The target is endoribonuclease YbeY from Pseudomonadota.

Target sequence: MTGDQADDDDSPVVIVEDHHGLFAEIVIADHRWLDLLDGDFRARLAAAFRACLNKAGIEAAEWTILLSDDASVAELNMAHRGKNGATNVLSFPDDDDDDFLGDIALAWGVMEGEAAGLSISMTDHALHLMVHGVLHLLGHDHQDDAEATTMEQLEISILGSVGVADPYDEARE

Starting minibinder sequence: GPDEILALIEALPPDQSRVNAYRSTMYAYRGLTRAAKKAGDKAEAERLKAIHFRFRDRQSEAVDAN

The two are predicted to dock like this:
């Protein structure tokens, strides 16, 4: 990612790995994310990411997650997608590398607002968004109804395995 | 070489400076590995990939210690 280099020197880093080849580097560019990244969350995230890789038939992969603010993510969205406004997750696949899948960026304010609007925990919503982003790096998309159904079914299965209720259920509590 | 780089990084304080040094080195070797693959130098790419993993593991250790 252009502009993501060493100018983030003061951003804390969290590593999520399973010692079987999964390696997710989490760069915390907005400190509001820090309280979500406790040991339980990191363990659930590692299990969810392993499930993503298992569904893809991949043993080992690396990727980077940028946990940021809305303005920074909107800037990335405009610069790389030519679109106004933020999506909840931006994914930047690296199709030329066998080992490195690419980069994901999440926006705190969008994530927080969505969790509040849906009356779900910040923790569960963040897990969902990170799984969503990794599935995009793995080549899933939702441009038509069949693709969307497939991707949603994967998300439901993976998130269920780590204790997150179906994020597409109308009767959320 | 990688041993000399490792010694320089381990002379840094065990804080964000050391984490950043391992991260930068890991990225550099990822880039070198990619270039060797593109050049078709399979043996060199595998050698560089092993070095990348070495610095990746050290980054993980440094993050845990910080």
């Amino acid at each position: 990612m252009t502009g993501d280099q060493a100018d983030d020197d003061d951003s804390p880093v969290v590593i999520v790995e399973d010692h079987h080849g999964l390696f997710a580097e989490i760069v915390i560019a907005d400190h509001r994310w820090l309280d979500l990244l406790d040991g339980d969350f990191r363990a659930r995230l590692a299990a969810a990411f392993r499930a993503c890789l298992n569904k893809a038939g991949i043993e080992a992969a690396e990727w980077t997650i940028l946990l940021s603010d809305d303005a920074s993510v909107a800037e990335l969205n405009m610069a790389h997608r030519g679109k106004n406004g933020a999506t909840n997750v931006l994914s930047f696949p690296d199709d030329d590398d066998d080992d490195f899948l690419g980069d994901i960026a999440l926006a705190w304010g969008v994530m927080e607002g969505e969790a509040a609007g849906l009356s779900i925990s910040m923790t569960d919503h963040a897990l969902h968004l990170m799984v969503h982003g990794v599935l995009h790096l793995l080549g899933h998309d939702h441009q038509d109804d069949a693709e969307a159904t497939t991707m949603e079914q994967l998300e439901i299965s993976i998130l269920g395995s780590v204790g997150v209720a179906d994020p597409y259920d109308e009767a959320r509590e | 070489g990688p041993d000399e780089i490792l010694a320089l990084i381990e002379a840094l304080p065990p804080d964000q400076s050391r984490v950043n040094a391992y991260r930068s080195t890991m990225y550099a070797y990822r880039g070198l590995t990619r270039a060797a693959k593109k050049a078709g130098d399979k043996a060199e790419a595998e050698r560089l990939k092993a070095i990348h993993f070495r610095f990746r593991d050290r980054q993980s250790e440094a993050v845990d210690a910080n």

All structures and outcomes described here are computed predictions, not laboratory measurements.

What happens when Q59->E puts an acid on helix 3 of the binder?

Prediction: The design ranks far worse than the start. Binder Q59 hydrogen-bonds to target E25, whereas the glutamate version has no reliable placement on the target. A likely reason is that it sets one negative charge against another.

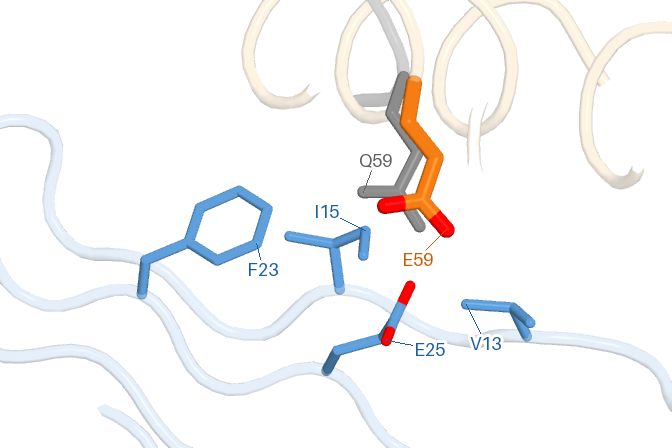
Close-up of Q59->E, with the old side chain in gray, the new one in orange, and target V13, I15, F23 and E25 in blue. In every panel, a dashed line is a polar contact in that particular model; some don't hold up in repeat predictions, and the text doesn't count them.

What if the same binder position becomes aromatic, through Q59->F?

Prediction: This design is predicted to bind more tightly and becomes the running best. F59 trades the hydrogen bond for packing against target I15, F23 and E25, which suggests that this patch rewards nonpolar cover. Elsewhere, binder K37 gains a salt bridge to target D97, while binder Q16 and R23 lose their contacts with target S11 and V13, respectively.

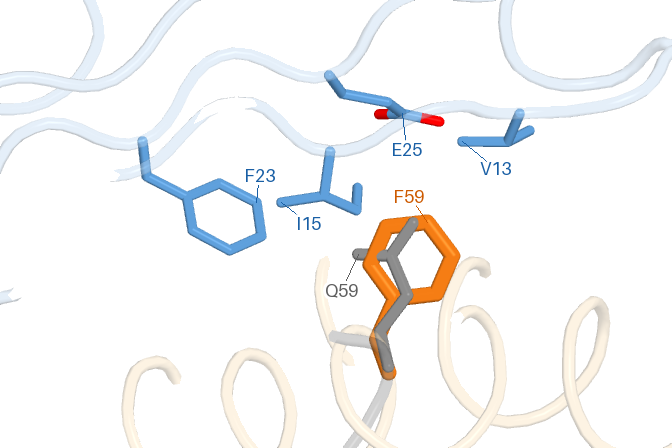
Q59->F beside target V13, I15, F23 and E25.

With F59 carried forward, how does R23->T on the binder's helix 2 fare?

Prediction: It is expected to reduce affinity sharply. Binder R23 forms a salt bridge with target E25, and with threonine no convincing complex emerges. The short, neutral side chain probably cannot replace either the reach or the charge of arginine.

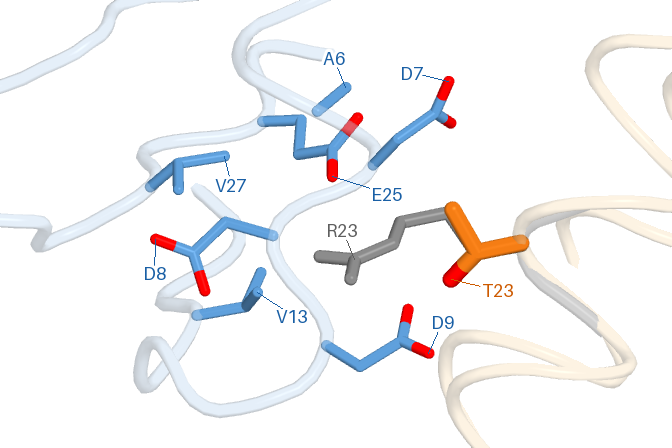
R23->T overlaid on the earlier pose, near target D8, D9, V13, E25 and V27.

What does R56->Y do on helix 3 of the binder?

Prediction: The design ranks far below the running best. Binder R56 lies against target F23 and E62 and forms a salt bridge with the latter. Tyrosine could in principle pack there, but it has no positive charge, which may be why this variant finds no dependable binding arrangement.

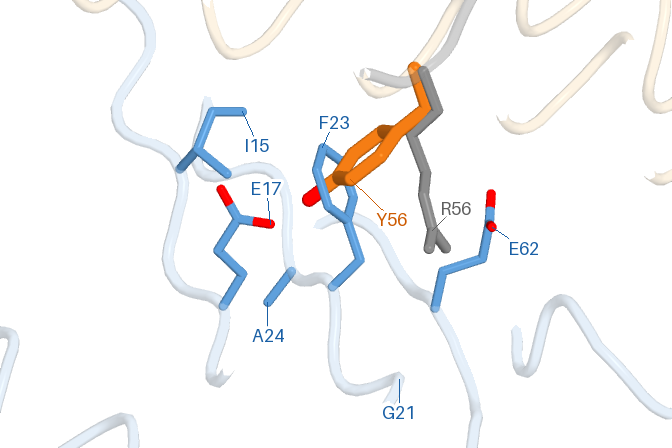
R56->Y superimposed on the earlier pose, with target residues including E17, F23 and E62.

How about two leucines on that binder helix, R56->L/S60->L?

Prediction: The pair is predicted to weaken binding greatly. It removes the salt bridge from binder R56 to target E62 and the hydrogen bond from binder S60 to target E17. Both original residues also touch target F23, but the variant's position is too uncertain to tell whether the leucines do.

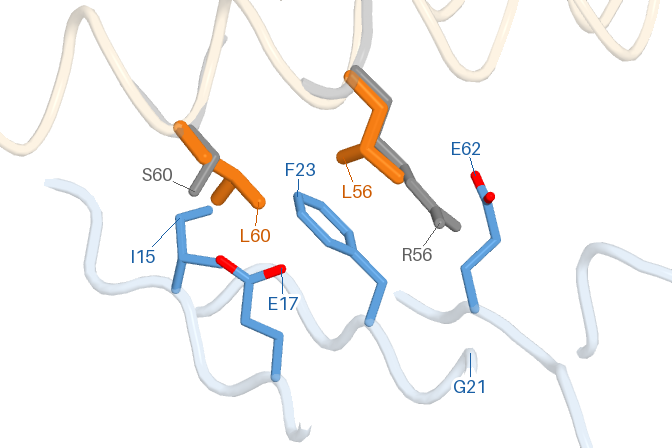
R56->L/S60->L laid over the earlier pose, among target I15, E17, G21, F23 and E62.

On the binder's helix 2, what follows from R30->I?

Prediction: A much weaker binder is expected. Binder R30 pairs its charge with target E62 and rests against target F100, while the isoleucine design has no well-defined docking. Isoleucine is nonpolar and branches close to the backbone, so it is presumably a poor substitute for a long, charged side chain.

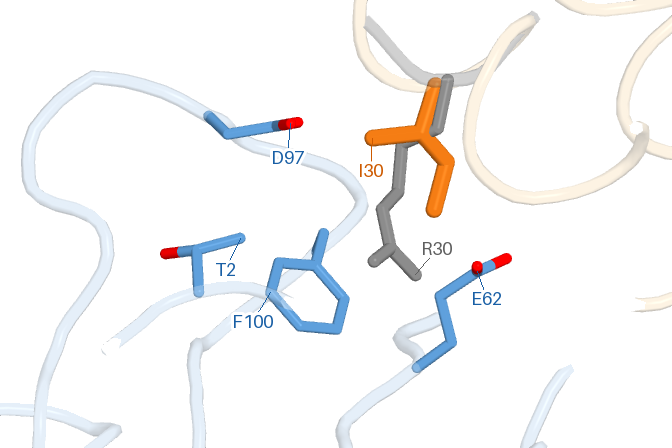
R30->I placed on the earlier pose, with target T2, E62, D97 and F100.

Methionine is long and flexible, so how does the binder respond to R56->M?

Prediction: The design ranks far worse. Binder M56 still packs against target F23 and E62, but the salt bridge is gone, pointing to charge as the missing ingredient. Other contacts shift as well: binder M26 reaches target F23 and binder R34 engages target D96, while binder K37 loses target D97 and binder H52 stops packing against target E62.

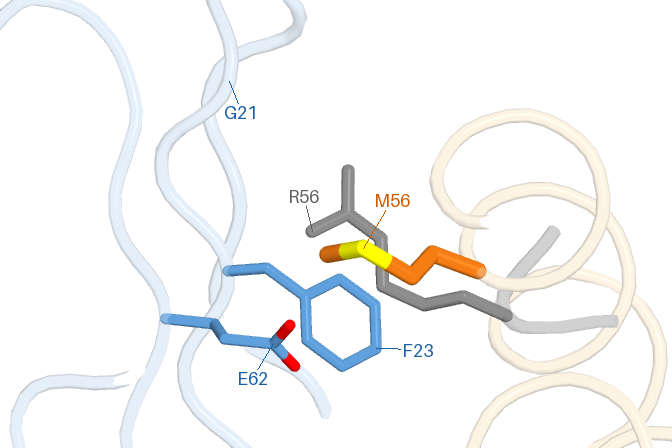
R56->M next to target G21, F23 and E62.

What is the effect of changing binder helices 2 and 3 together with R34->I/R56->M?

Prediction: This design is predicted to bind far more weakly. Binder I34 leans on target F100 in place of the arginine's salt bridge to target D94, and M56 again keeps only the packing. Nonpolar contact seems not to repay the lost charge pairs, although R56->M does so poorly alone that the cost of R34->I is unclear.

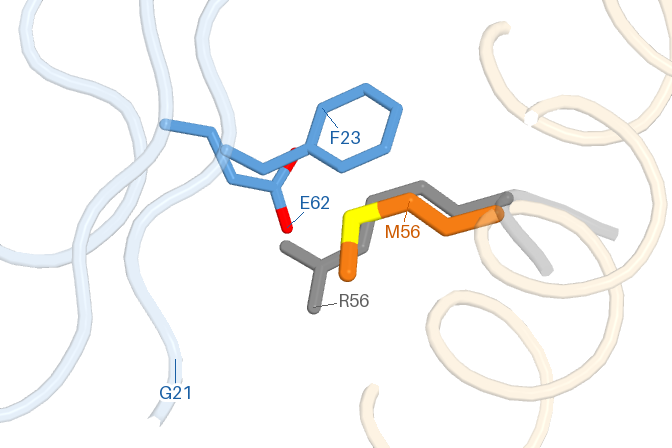
The R56->M substitution of this pair, with target G21, F23 and E62.

Where does a binder carrying R30->I/F53->L rank?

Prediction: It ranks far worse than the running best, with no settled position on the target. Binder F53, on helix 3, only grazes target E62, whereas R30 supplies a salt bridge to that acid and contact with target F100. The result resembles R30->I alone, so losing the arginine may be explanation enough.

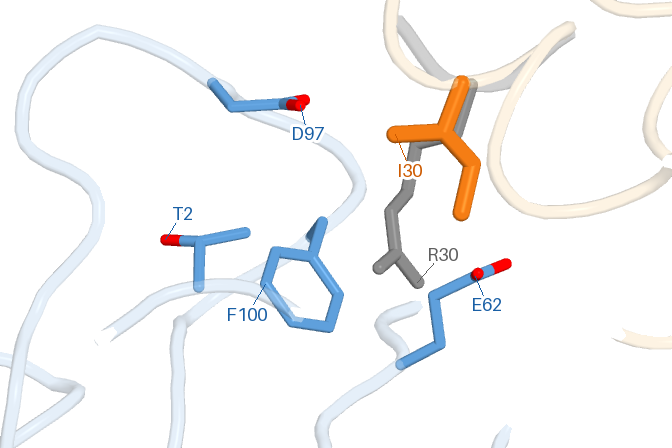
R30->I from this pair, overlaid on the earlier pose near target T2, E62, D97 and F100.

What does R56->L do when it is the binder's only substitution?

Prediction: It is expected to reduce affinity severely. Like methionine, leucine preserves the packing against target F23 and E62 without the salt bridge. Aromatic, flexible and branched replacements all fare badly at binder position 56, which supports the inference that it needs a positive charge.

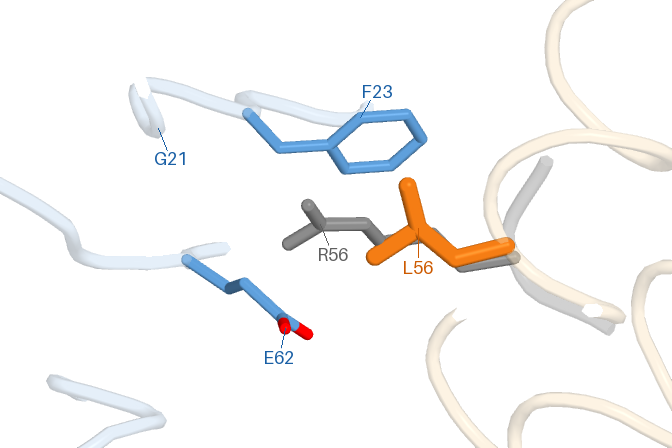
R56->L alongside target G21, F23 and E62.

How do two neutral amides on the binder's helix 3, K49->Q/H52->N, affect the design?

Prediction: It ranks worse. Binder K49 has packing and a salt bridge with target D99, which Q49 reduces to a hydrogen bond. Binder H52 packs against and hydrogen-bonds to target E62, which the smaller N52 hardly reaches. Both contacts diminish together, so either substitution could be responsible.

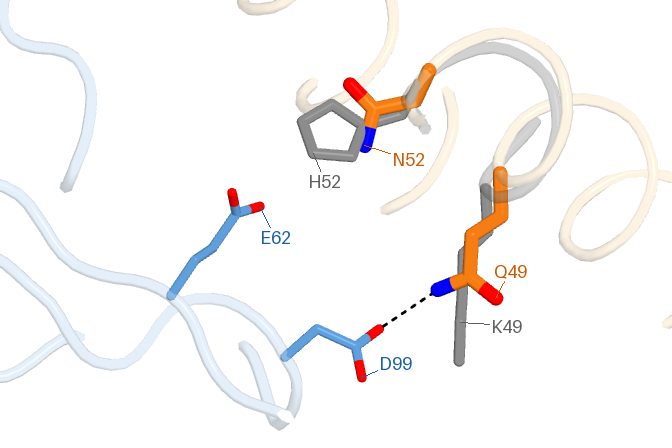
K49->Q/H52->N with target E62 and D99.

What comes of N20->R on helix 2 of the binder?

Prediction: The substitution is predicted to strengthen binding, and it joins F59 in the running best. Binder N20 makes only marginal contact with target D9 in the preceding best design, whereas R20 packs against it. A longer, positive side chain plausibly suits this loop of the target, which is rich in aspartates.

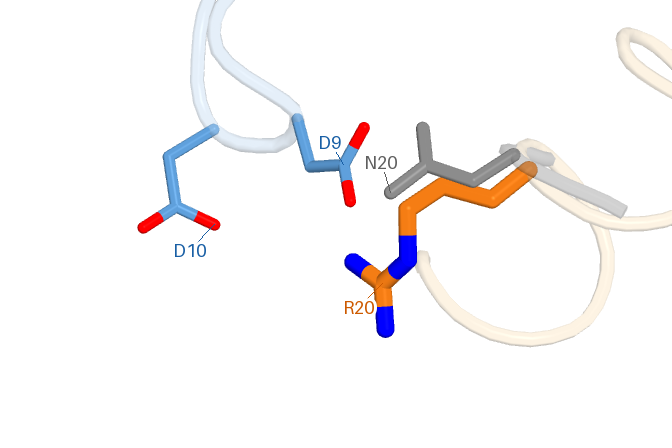
N20->R beside target D9 and D10.

Starting from the binder with R20 and F59, what does R34->M/F59->L bring?

Prediction: Binding is predicted to be much weaker, and the modelled complex is unreliable. Binder position 34 gives up the charge that pairs with target D94, and position 59 gives up the ring that covers target I15, F23 and E25. Neither substitution is tested alone, so their contributions cannot be separated.

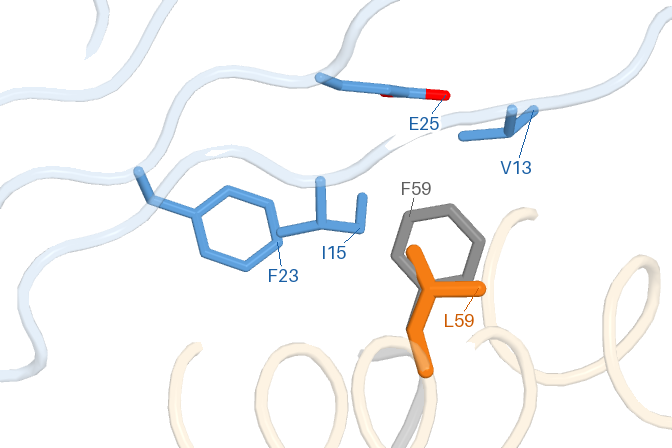
F59->L from this pair, superimposed on the earlier pose with target V13, I15, F23 and E25.

What happens with F53->I/S60->A, both on the binder's helix 3?

Prediction: The design ranks better, and both substitutions enter the running best. Binder A60 loses serine's hydrogen bond to target E17 but packs against target I15 as well as F23. Binder I53 has no lasting target contact, where F53 brushed target E62.

Extending the nonpolar patch beside binder F59 is a plausible explanation, though neither substitution can be credited separately. The improvement comes even though binder D57 now sits near target E17, another negative charge.

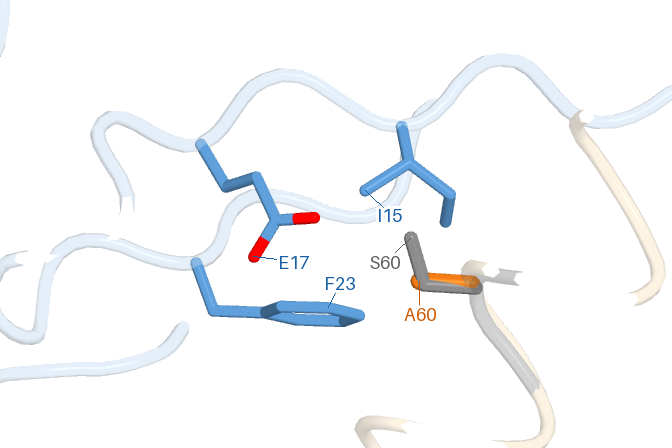
The S60->A substitution of this pair, with target I15, E17 and F23.

How does this updated binder take R56->L/F59->Y?

Prediction: It is expected to be a far weaker binder and cannot be placed with any certainty. The salt bridge from binder R56 to target E62 is removed, and a hydroxyl is added to the ring facing target I15, F23 and E25. Since R56->L alone is very costly in an earlier background, this says little about tyrosine.

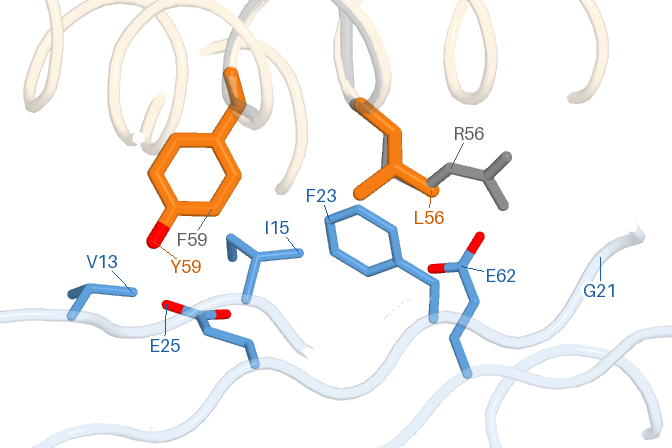
R56->L/F59->Y laid over the earlier pose, with target residues including I15, F23, E25 and E62.

What is the outcome of K49->R/F59->D on the same binder helix?

Prediction: The design ranks far worse and lacks a credible bound arrangement. Arginine keeps the positive charge that binder K49 offers target D99, so suspicion falls mainly on the aspartate. It replaces a packed ring with an acid near target E25, echoing Q59->E, although the pair does not isolate that effect.

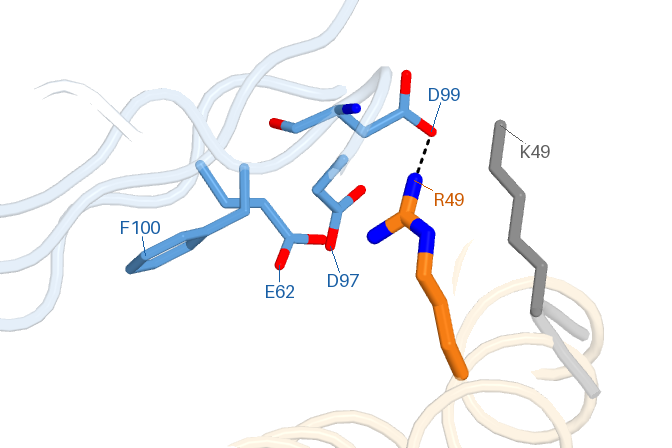
K49->R from this pair, with target E62, D97, D99 and F100.

And if the binder instead receives R23->E/K49->R?

Prediction: A large loss of affinity is expected, again without a clear binding mode. Reversing the charge at binder position 23 probably turns its salt bridge with target E25 into repulsion, consistent with the poor result for R23->T. Whether arginine can stand in for binder K49 at target D99 stays unresolved.

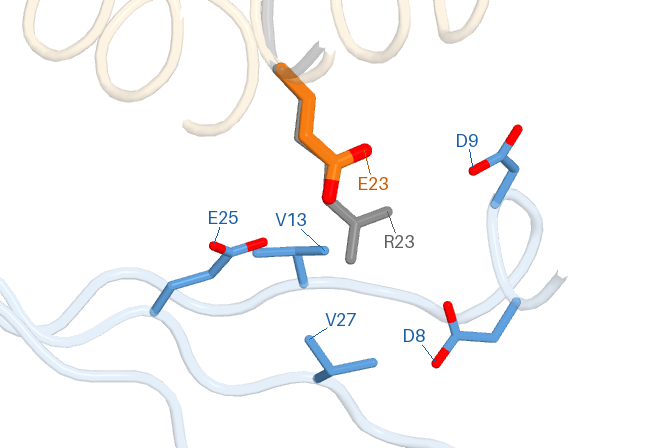
R23->E from this pair, overlaid on the earlier pose near target D8, D9, V13, E25 and V27.

Near the end of the binder's helix 3, what does V63->L do?

Prediction: The design ranks about the same, and the running best keeps V63. Leucine touches target V13 and I15 just as valine does, while binder F59 loses contact with target F23 and binder A60 with target I15. The larger side chain appears to be tolerated without adding anything overall.

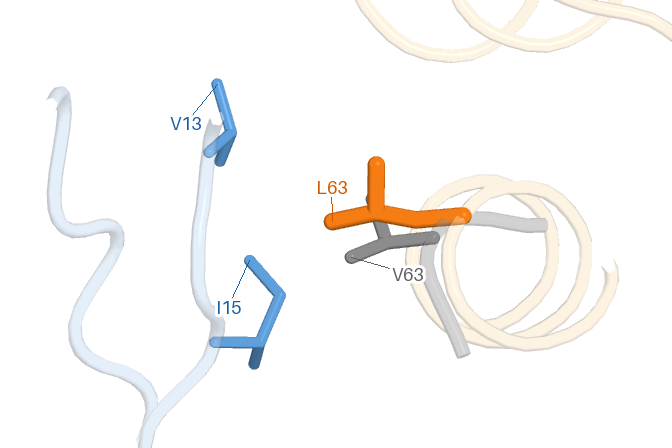
V63->L against target V13 and I15.

What does R30->I do in a binder that now carries R20, I53, F59 and A60?

Prediction: It is predicted to weaken binding greatly, as it does in the earlier background. Binder R30 still bridges to target E62 and lies against target F100, and no trustworthy complex is modelled with isoleucine. The gains elsewhere apparently do not make this arginine dispensable.

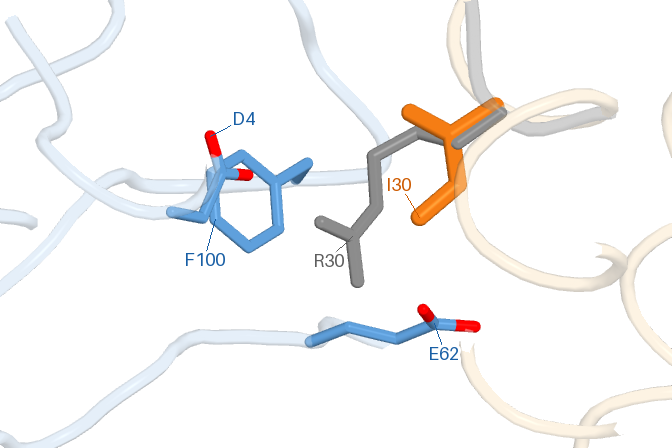
R30->I placed on the earlier pose, with target D4, E62 and F100.

The best design overall carries N20->R/F53->I/Q59->F/S60->A. It ranks far better than the start, and its interface is predicted with confidence.

Final sequence: GPDEILALIEALPPDQSRVRAYRSTMYAYRGLTRAAKKAGDKAEAERLKAIHIRFRDRFAEAVDAN

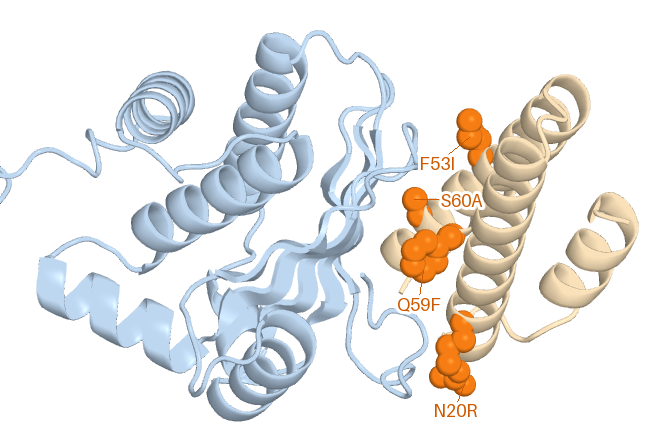
The whole final complex, with the target in pale blue, the binder in pale orange and the side chains that differ from the start as orange spheres.

Against this face of YbeY, the predictions favor a binder that combines a compact nonpolar patch with long, positive side chains. The patch lies on helix 3, where binder F59, A60 and V63 together cover the target's strand residues V13, I15 and F23. Phenylalanine is preferred to glutamine at 59, valine and leucine serve about equally at 63, and alanine at 60 is favored in combination with I53.

Among the charges, the clearest support is for binder R23 facing target E25 and for binder R30 and R56 facing target E62. Binder Y27 and H52 add hydrogen bonds to target E25 and E62, respectively. Arginine is also favored at binder position 20, which in the final model packs against target D9 and forms a salt bridge with target D10. Binder R34, K37 and K49 meet the acidic target loop from D94 to D99, though their individual worth is untested.

The predictions argue against placing an acid at binder position 23 or 59, near target E25, and against exchanging R23, R30 or R56 for uncharged residues, even where the replacement keeps the packing.